# Side-chain changes in a minibinder for a Salinibacillus DUF4363 family protein

The target is a DUF4363 family protein from Salinibacillus.

Target sequence: MGKPFIPIILILSILTGCSAMEETKDKFNENLDQVEMSSKVSDWQQAKKQIKKIKKQYDKHLWKMQLLGEDKMYNNIELSIDQLKAAVKSQNKSEITKQIETIKYYLSVVFG

Starting minibinder sequence: SLSPQEIKGALWNTAVLIDAADEDELEDMDDQLNRVERMLEAAPGADPKLLRQIRKLKQPVRQGLRRLRRAKAA

A model of the two together, with the target as the first chain:
């Protein structure tokens, strides 16, 4: 005697998983774009707030990202977020752009 | 057969469901993950990366169960 354990979680996961993963990636990218926009207009207080939001978002999703990707990718993302924070603190616009694109690249590897 | 991207999506969404699950859902997920693990261990040619990923999913399920059971006891 068996339960029907073909699994609601498996079916729901297949049907909705790609869109949920893409939505999370897009939200990260949107938040990174907000940091760049704030930095371009020299709103450094807003840029700092936006980095805190990105760090919270990253910490919230870290264990799920570790499931999908290579272990070193999350270390690389974490380092790049720290470098982005330092670049905003020093008001270095070119380094901010560099770190944002670096983070977007690592996210594309994890999610993509 | 599922593409690598479909497998990633399924794993991600399963992890999202674990985050939101109540105790009964986590118990059901634990049972289902154990069954999938046994199937993969027995399957010739099973992808060892997928088996590792399934095993990794069991950890947050069990941690979630401990957390919820502890909260009820308090």
């Amino acid at each position: 005697m068996g339960k029907p354990f073909i699994p609601i979680i498996l079916i729901l996961s297949i049907l909705t998983g790609c869109s949920a993963m893409e939505e999370t990636k897009d939200k990260f990218n949107e938040n990174l774009d907000q940091v760049e926009m704030s930095s371009k207009v020299s709103d450094w207080q807003q840029a700092k707030k936006q980095i805190k939001k990105i760090k919270k978002q990253y910490d919230k999703h870290l264990w799920k990202m570790q499931l999908l990707g290579e272990d070193k990718m999350y270390n690389n993302i974490e380092l790049s977020i720290d470098q982005l924070k330092a670049a905003v603190k020093s008001q270095n616009k070119s380094e901010i752009t560099k770190q944002i694109e670096t983070i977007k690249y690592y996210l594309s590897v994890v999610f993509g | 057969s599922l593409s690598p991207q479909e497998i990633k999506g399924a794993l991600w969404n399963t992890a999202v469901l674990i985050d939101a699950a109540d105790e009964d859902e986590l118990e059901d997920m634990d049972d289902q993950l154990n069954r999938v693990e046994r199937m993969l261990e027995a399957a010739p040619g099973a992808d060892p990366k997928l088996l590792r990923q399934i095993r990794k999913l069991k950890q947050p399920v069990r941690q979630g169960l401990r957390r919820l059971r502890r909260a009820k006891a308090a």

Every structure and every shift in binding described here comes from computer prediction, not from experiment.

## The surface around target W63 and L67

What does R35Q + L57N do to the starting binder?

Prediction: Predicted affinity decreases sharply, and the starting design stays. Binder R35, in helix 2, lies against target F5, and binder L57, in helix 3, against target L67. The variant has no reliable bound structure. A polar asparagine plausibly suits a leucine neighbour poorly, but either change could be responsible.

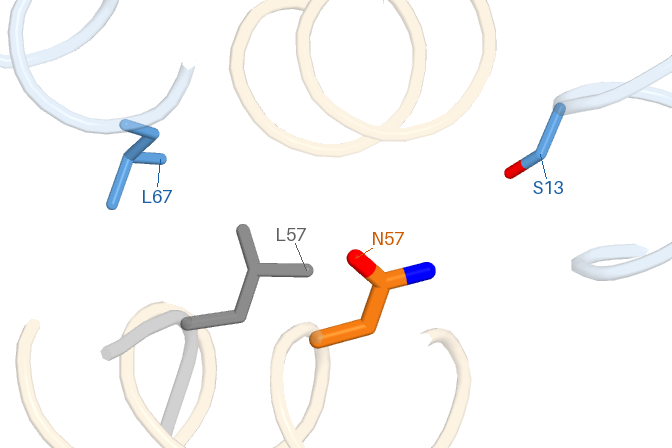
L57N near target S13 and L67, with the old side chain gray, the new one orange and target residues blue. These views use one predicted model apiece and draw its polar contacts as dashes; only those that persist from model to model count as bonds in the text.

How does A15Y + Q53N compare?

Prediction: It is predicted to bind far worse, with no dependable placement on the target, and is dropped. Binder A15, in helix 1, fits against target W63 and K64, where tyrosine may lack room. Binder Q53, in helix 3, touches target L67 and hydrogen-bonds to its backbone, a link that asparagine might not reproduce.

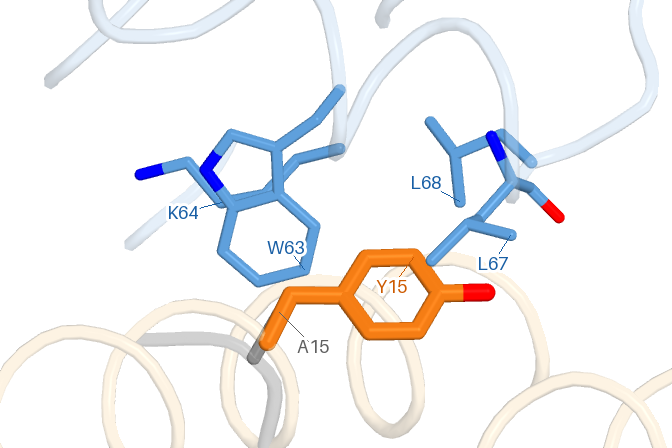
A15Y beside target W63, K64, L67 and L68.

What follows from D19E, which lengthens an acidic side chain in helix 1?

Prediction: Predicted affinity increases, making this the best design so far. Like the aspartate, binder E19 touches and hydrogen-bonds to target W63 and forms a salt bridge with target K64. It also packs against that lysine, probably thanks to its extra methylene group. Elsewhere, binder E6 meets target I14, while binder T14 loses a hydrogen bond to target S13.

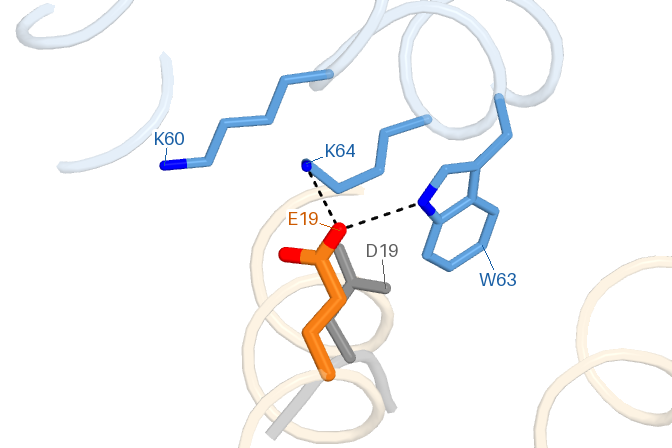
D19E with target K60, W63 and K64.

With E19 in place, what does Q53S + P60N do in helix 3?

Prediction: The pair is predicted to boost binding, and both changes are kept. Binder S53 preserves the hydrogen bond to the backbone of target L67 and rests against that residue, while binder N60 contacts target W63 as the proline did. Binder K56 and L57 gain contacts with target Q66 and W63 respectively, and binder R52 forms a salt bridge with target D71. A smaller side chain and the removal of a helical proline may both help the helix settle.

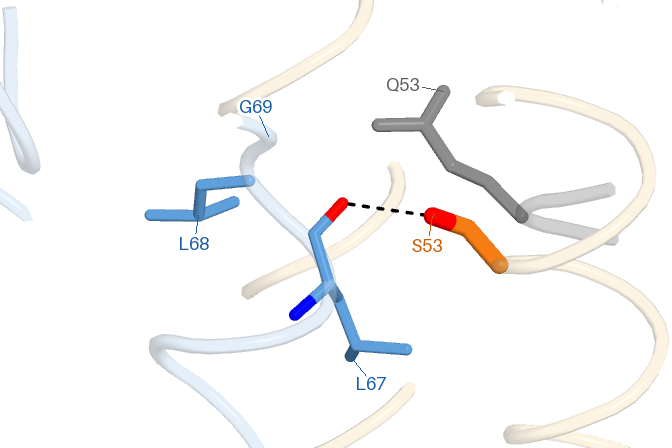
Q53S next to target L67, L68 and G69.

## The central faces of helices 1 and 3

What happens with L11W + N13T in helix 1?

Prediction: Predicted affinity falls steeply, no convincing complex emerges, and the pair is set aside. Binder L11 contacts target L67, where tryptophan could be too bulky. Binder N13 touches target S13 and G17 and hydrogen-bonds to target T16, which the shorter, branched threonine may be unable to do.

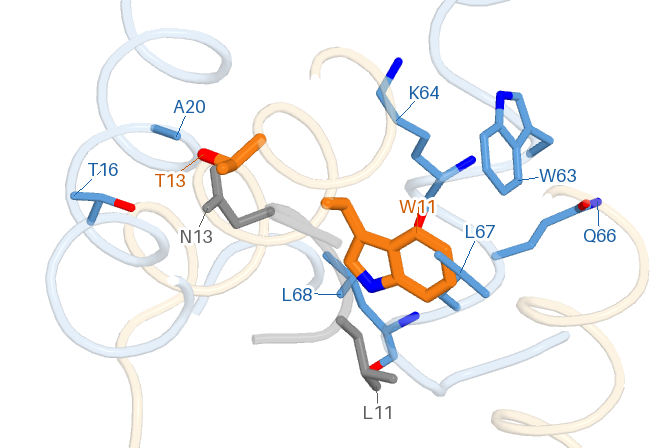
N13T and L11W laid onto the earlier design's pose, near target T16, A20, W63, K64 and L67.

How does the binder respond to D24N + S53T?

Prediction: It is predicted to bind worse, so neither change stays. Binder D24, in helix 2, only grazes target K3, and N24 has no lasting contact. Binder T53 loses the hydrogen bond to the backbone of target L67 and scarcely reaches that residue. The binder's R52 and L57 also lose their links to target D71 and W63. Threonine's added methyl may disturb the fit, though it is not tested alone.

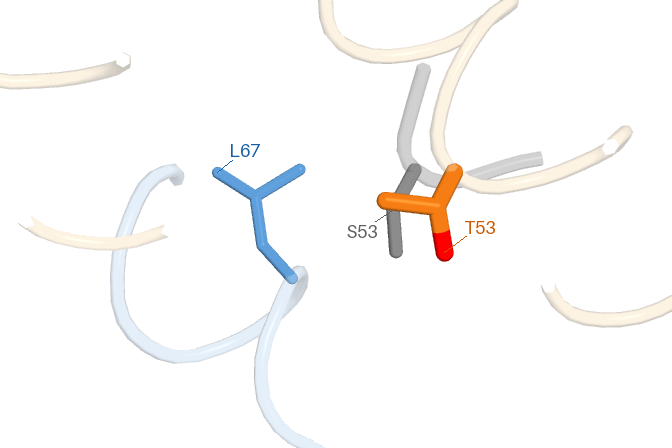
S53T beside target L67.

What is the effect of W12L + S53Y?

Prediction: This variant is predicted to diminish binding greatly and is discarded, having no trustworthy bound arrangement. Binder W12 fills a broad pocket formed by target A20, M21, T24, H61, K64, M65, L68 and F111. Leucine is hydrophobic too, but probably leaves much of it empty. Tyrosine at binder position 53 may also crowd target L67.

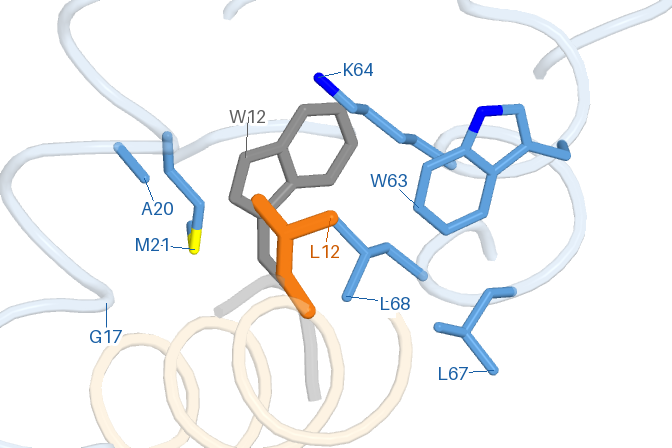
W12L among target G17, A20, M21, W63, K64, L67 and L68.

## The rim and the target's 60–70 stretch

What comes of Q32E + K49Q, in helices 2 and 3?

Prediction: Predicted affinity increases, and this becomes the best design so far. The contacts explain little. Binder position 32 gives up its contact with target I6, Q49 brushes target G69 and E70 where the lysine had no stable partner, and binder N13 gains packing against target T16. Both changes make the binder more negative, but the gain cannot be assigned to charge or to either position.

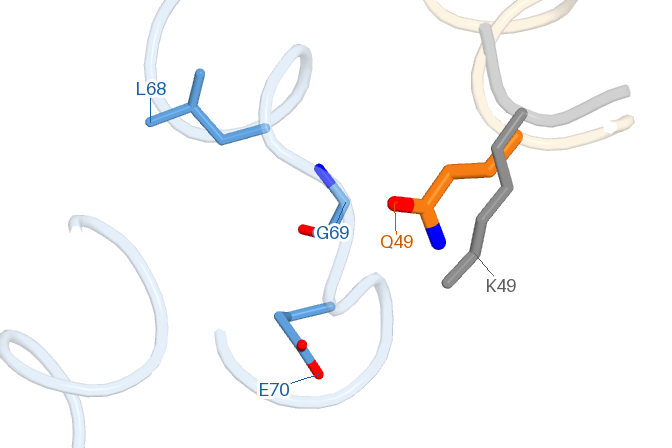
K49Q near target L68, G69 and E70.

Where does E19D + R52Y leave the binder?

Prediction: It is predicted to bind much worse, so E19 and R52 remain. Binder D19 keeps the salt bridge to target K64, but loses the packing against it and all contact with target W63. Binder R52 has no regular partner by now, and tyrosine only skims target Q66. The result agrees with the earlier preference for glutamate, although R52Y may add to the drop.

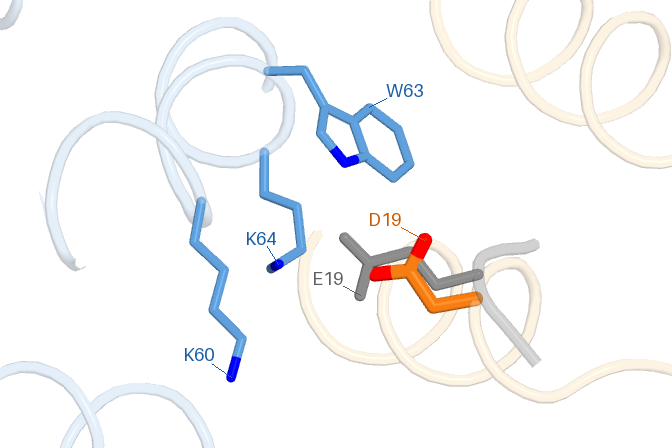
E19D with target K60, W63 and K64.

## Helix 1 and neighbouring positions on helix 3

What does G9V + L65I change?

Prediction: Predicted affinity is about the same, and the pair is not adopted. Binder G9 lightly touches target S13, I14, G17, C18 and M21, while valine brushes only I14 and M21. Binder position 65, in helix 3, has no consistent target contact with either side chain. Binder N13 stops packing against target T16 and G17, with no evident net cost.

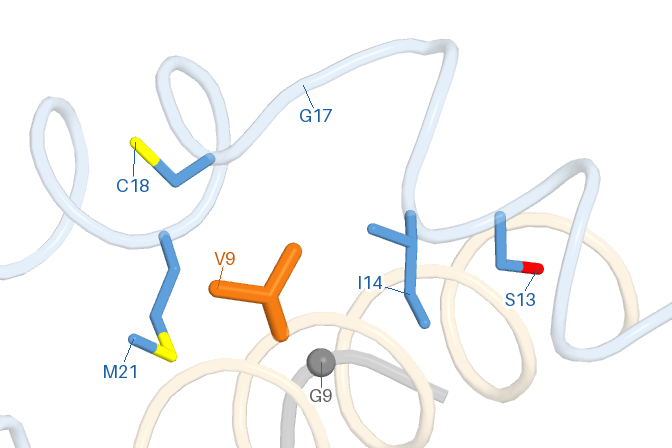
G9V facing target S13, I14, G17, C18 and M21.

How does W12M + L57K fare?

Prediction: A large decrease in affinity is predicted, with no credible complex, and the variant is dropped. Flexible methionine probably cannot fill the target pocket as the flat rings of binder W12 do. Lysine at binder position 57 puts a charge where leucine contacts target W63 and L67. Either could account for the loss.

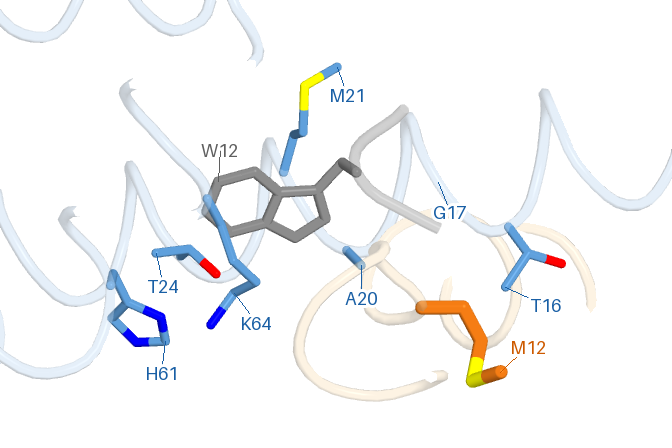
W12M laid onto the earlier design's pose, among target T16, G17, A20, M21, T24, H61 and K64.

What about L2F + E6L, near the binder's N-terminus?

Prediction: Predicted affinity decreases, and the best design so far stands. Binder L2, in a loop, and E6, in helix 1, both touch target I14. L6 keeps that contact but F2 does not, and binder N13 loses its links to target S13 and T16. Larger or greasier side chains here seem to yield no additional packing.

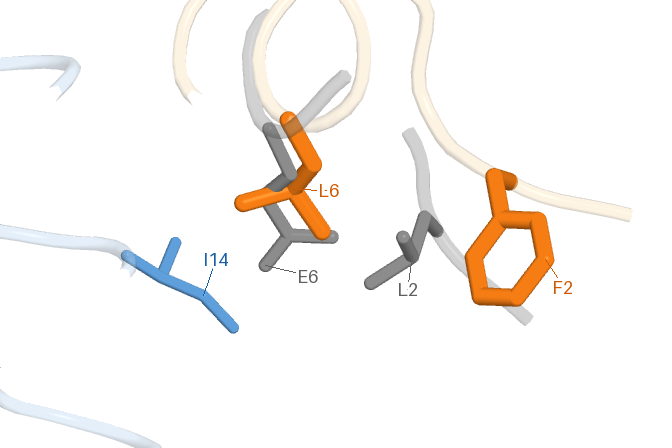
E6L and L2F around target I14.

What does K56Y do on its own in helix 3?

Prediction: It is predicted to diminish binding and is not kept. Binder K56 lies along target Q66 and L67. Tyrosine still touches L67, reaches target W63 and hydrogen-bonds to Q66. These contacts look favorable and do not explain the decrease, a reminder that a new hydrogen bond need not improve a design.

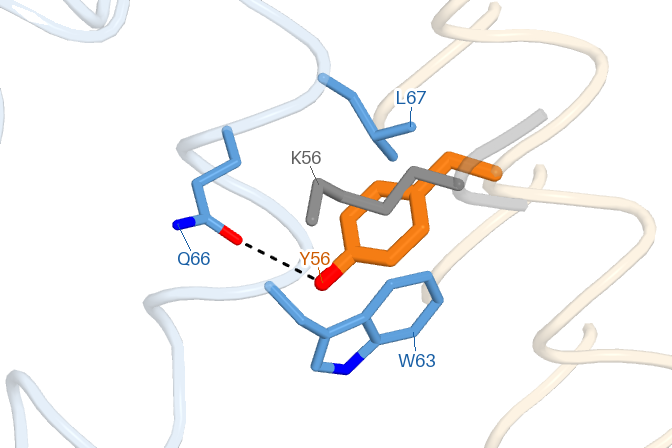
K56Y with target W63, Q66 and L67.

How does A10M + Q49E compare with the best design so far?

Prediction: The variant is predicted to bind worse, so A10 and Q49 stay. Binder A10 hardly reaches target I14, whereas methionine packs against target L10 and I14. Binder E49 loses the glutamine's light contact with target G69 and E70. Repulsion from E70 could outweigh the added packing, but the two effects are not separated.

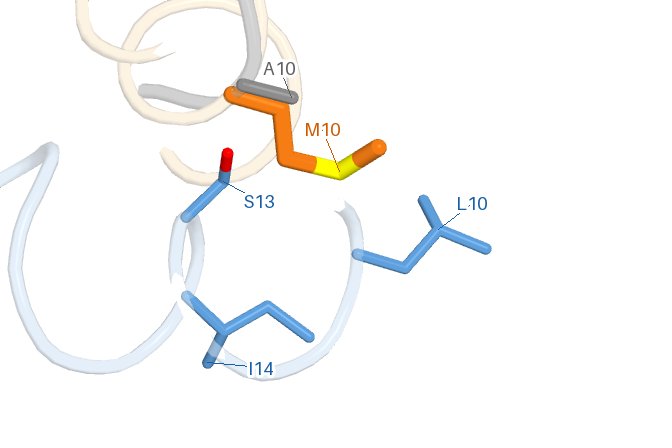
A10M near target L10, S13 and I14.

What follows from shortening two helix 1 side chains with E6D + K8S?

Prediction: Predicted affinity drops a long way, and both changes are discarded. Binder D6 still touches target I14. Binder K8 packs against target M21 and L68 and hydrogen-bonds to the backbone of target V109 and V110, but serine retains only the M21 contact. Losing lysine's long reach and terminal amine is the likelier cause.

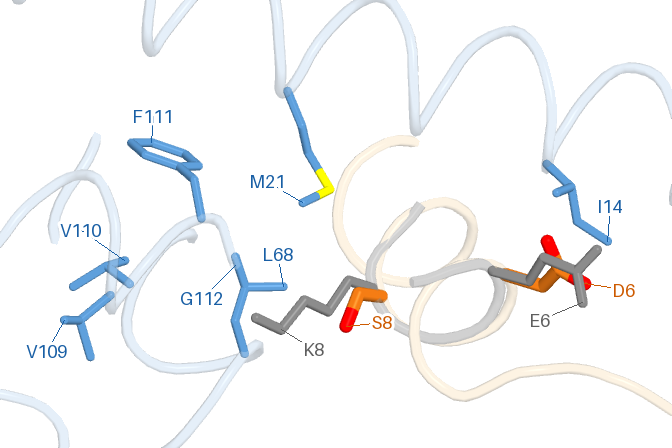
K8S and E6D with target I14, M21, L68, V109, V110 and F111.

What happens with G9T + N13D?

Prediction: The pair is predicted to diminish binding and is left behind. Binder T9 only grazes target S13 and M21. Binder N13 hydrogen-bonds to target S13 and packs against T16 and G17, whereas aspartate makes only glancing contacts with target L12, S13, T16 and A20. A negative charge may suit this uncharged stretch poorly, though threonine could also contribute.

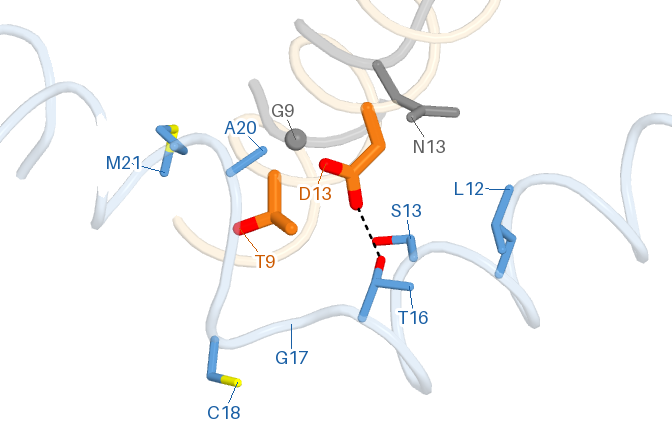
N13D and G9T along target L12, S13, T16, G17, C18, A20 and M21.

What does G9V do by itself?

Prediction: Predicted affinity is essentially unchanged, and glycine stays. Binder V9 packs against target C18, while binder E6 loses target I14 and binder N13 loses target S13 and T16. The new contact may offset these losses, or they may matter little. The matching outcome of G9V + L65I suggests that L65I is also close to neutral.

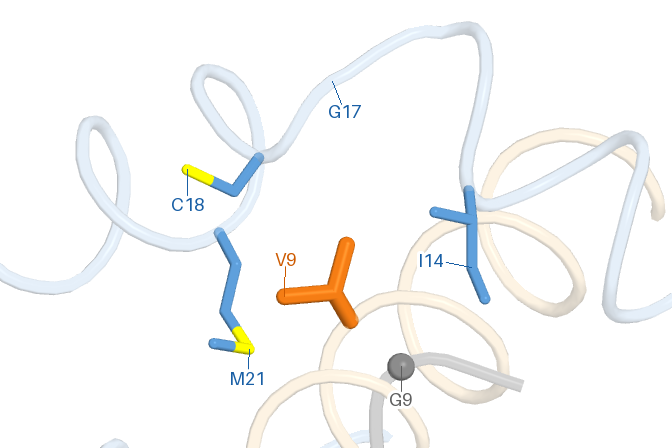
G9V beside target I14, G17, C18 and M21.

## Side chains facing target W63 to L67

What is the effect of E19Y?

Prediction: It is predicted to bind far worse, without a reliable bound structure, and E19 is retained. Tyrosine cannot form the salt bridge with target K64, and its ring may fit badly beside target W63. Together with the aspartate variants, this points to a need for both negative charge and reach at binder position 19.

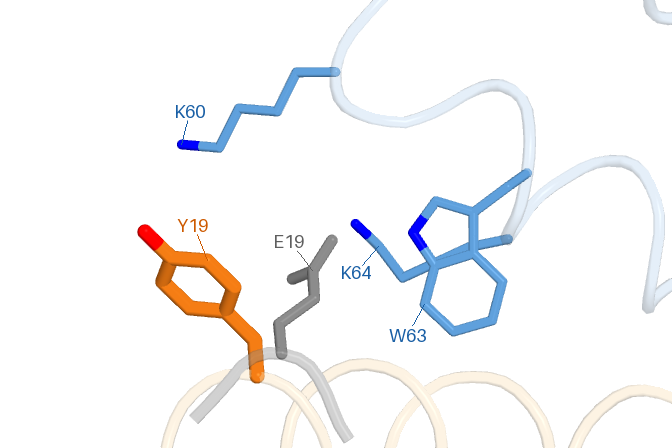
E19Y near target K60, W63 and K64.

And what does K56I do?

Prediction: Predicted affinity holds about level, so lysine remains. Binder I56 contacts target Q66 and L67 just as the lysine does, suggesting that an aliphatic surface matters more here than charge. Elsewhere, binder K8 loses its hydrogen bond to target V109 and binder V16 its contact with target K64, without a clear overall effect.

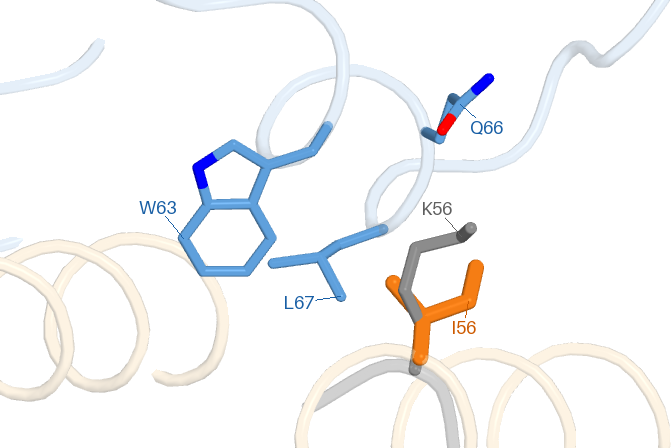
K56I with target W63, Q66 and L67.

## The whole interface

The best design overall carries D19E + Q32E + K49Q + Q53S + P60N. It is predicted to bind far better than the starting design, and its interface is modelled with confidence.

Final minibinder sequence: SLSPQEIKGALWNTAVLIEAADEDELEDMDDELNRVERMLEAAPGADPQLLRSIRKLKQNVRQGLRRLRRAKAA

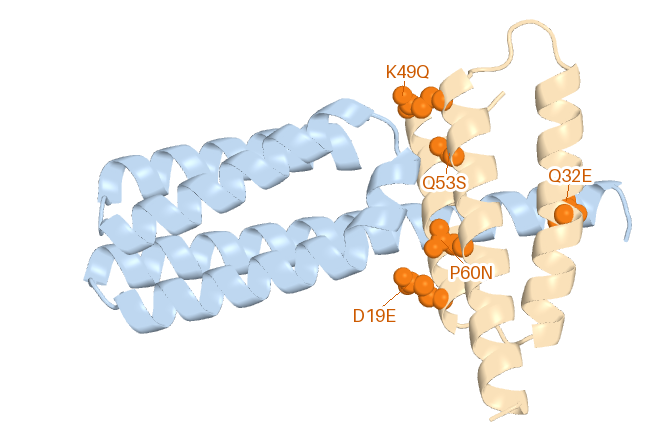
The final complex, with the target pale blue, the binder pale orange and the side chains that differ from the start as orange spheres.

What does this target want from a binder? On helix 1, the predictions favor tryptophan at 12 to fill the pocket lined by target M21, M65, L68 and F111, and lysine at 8 to reach the target backbone at V109 and V110. They favor glutamate at 19 to engage both target W63 and K64, a small residue at 15 beside that same pair, and asparagine at 13 against target S13 to G17.

On helix 3, they favor serine at 53 for the backbone of target L67, leucine at 57 for target W63 and L67, and lysine or isoleucine at 56. N60, Q49 and helix 2's E32 belong to predicted gains, though each arrives with another change. Binder position 9 accepts glycine or valine.

The predictions most directly disfavor tyrosine at 19 or 56. Less certainly, because these changes come in pairs, they argue against shrinking binder K8 or W12, adding bulk at 11 or 15, replacing S53 with threonine or tyrosine, making 57 polar, or placing an acid at 13 or 49.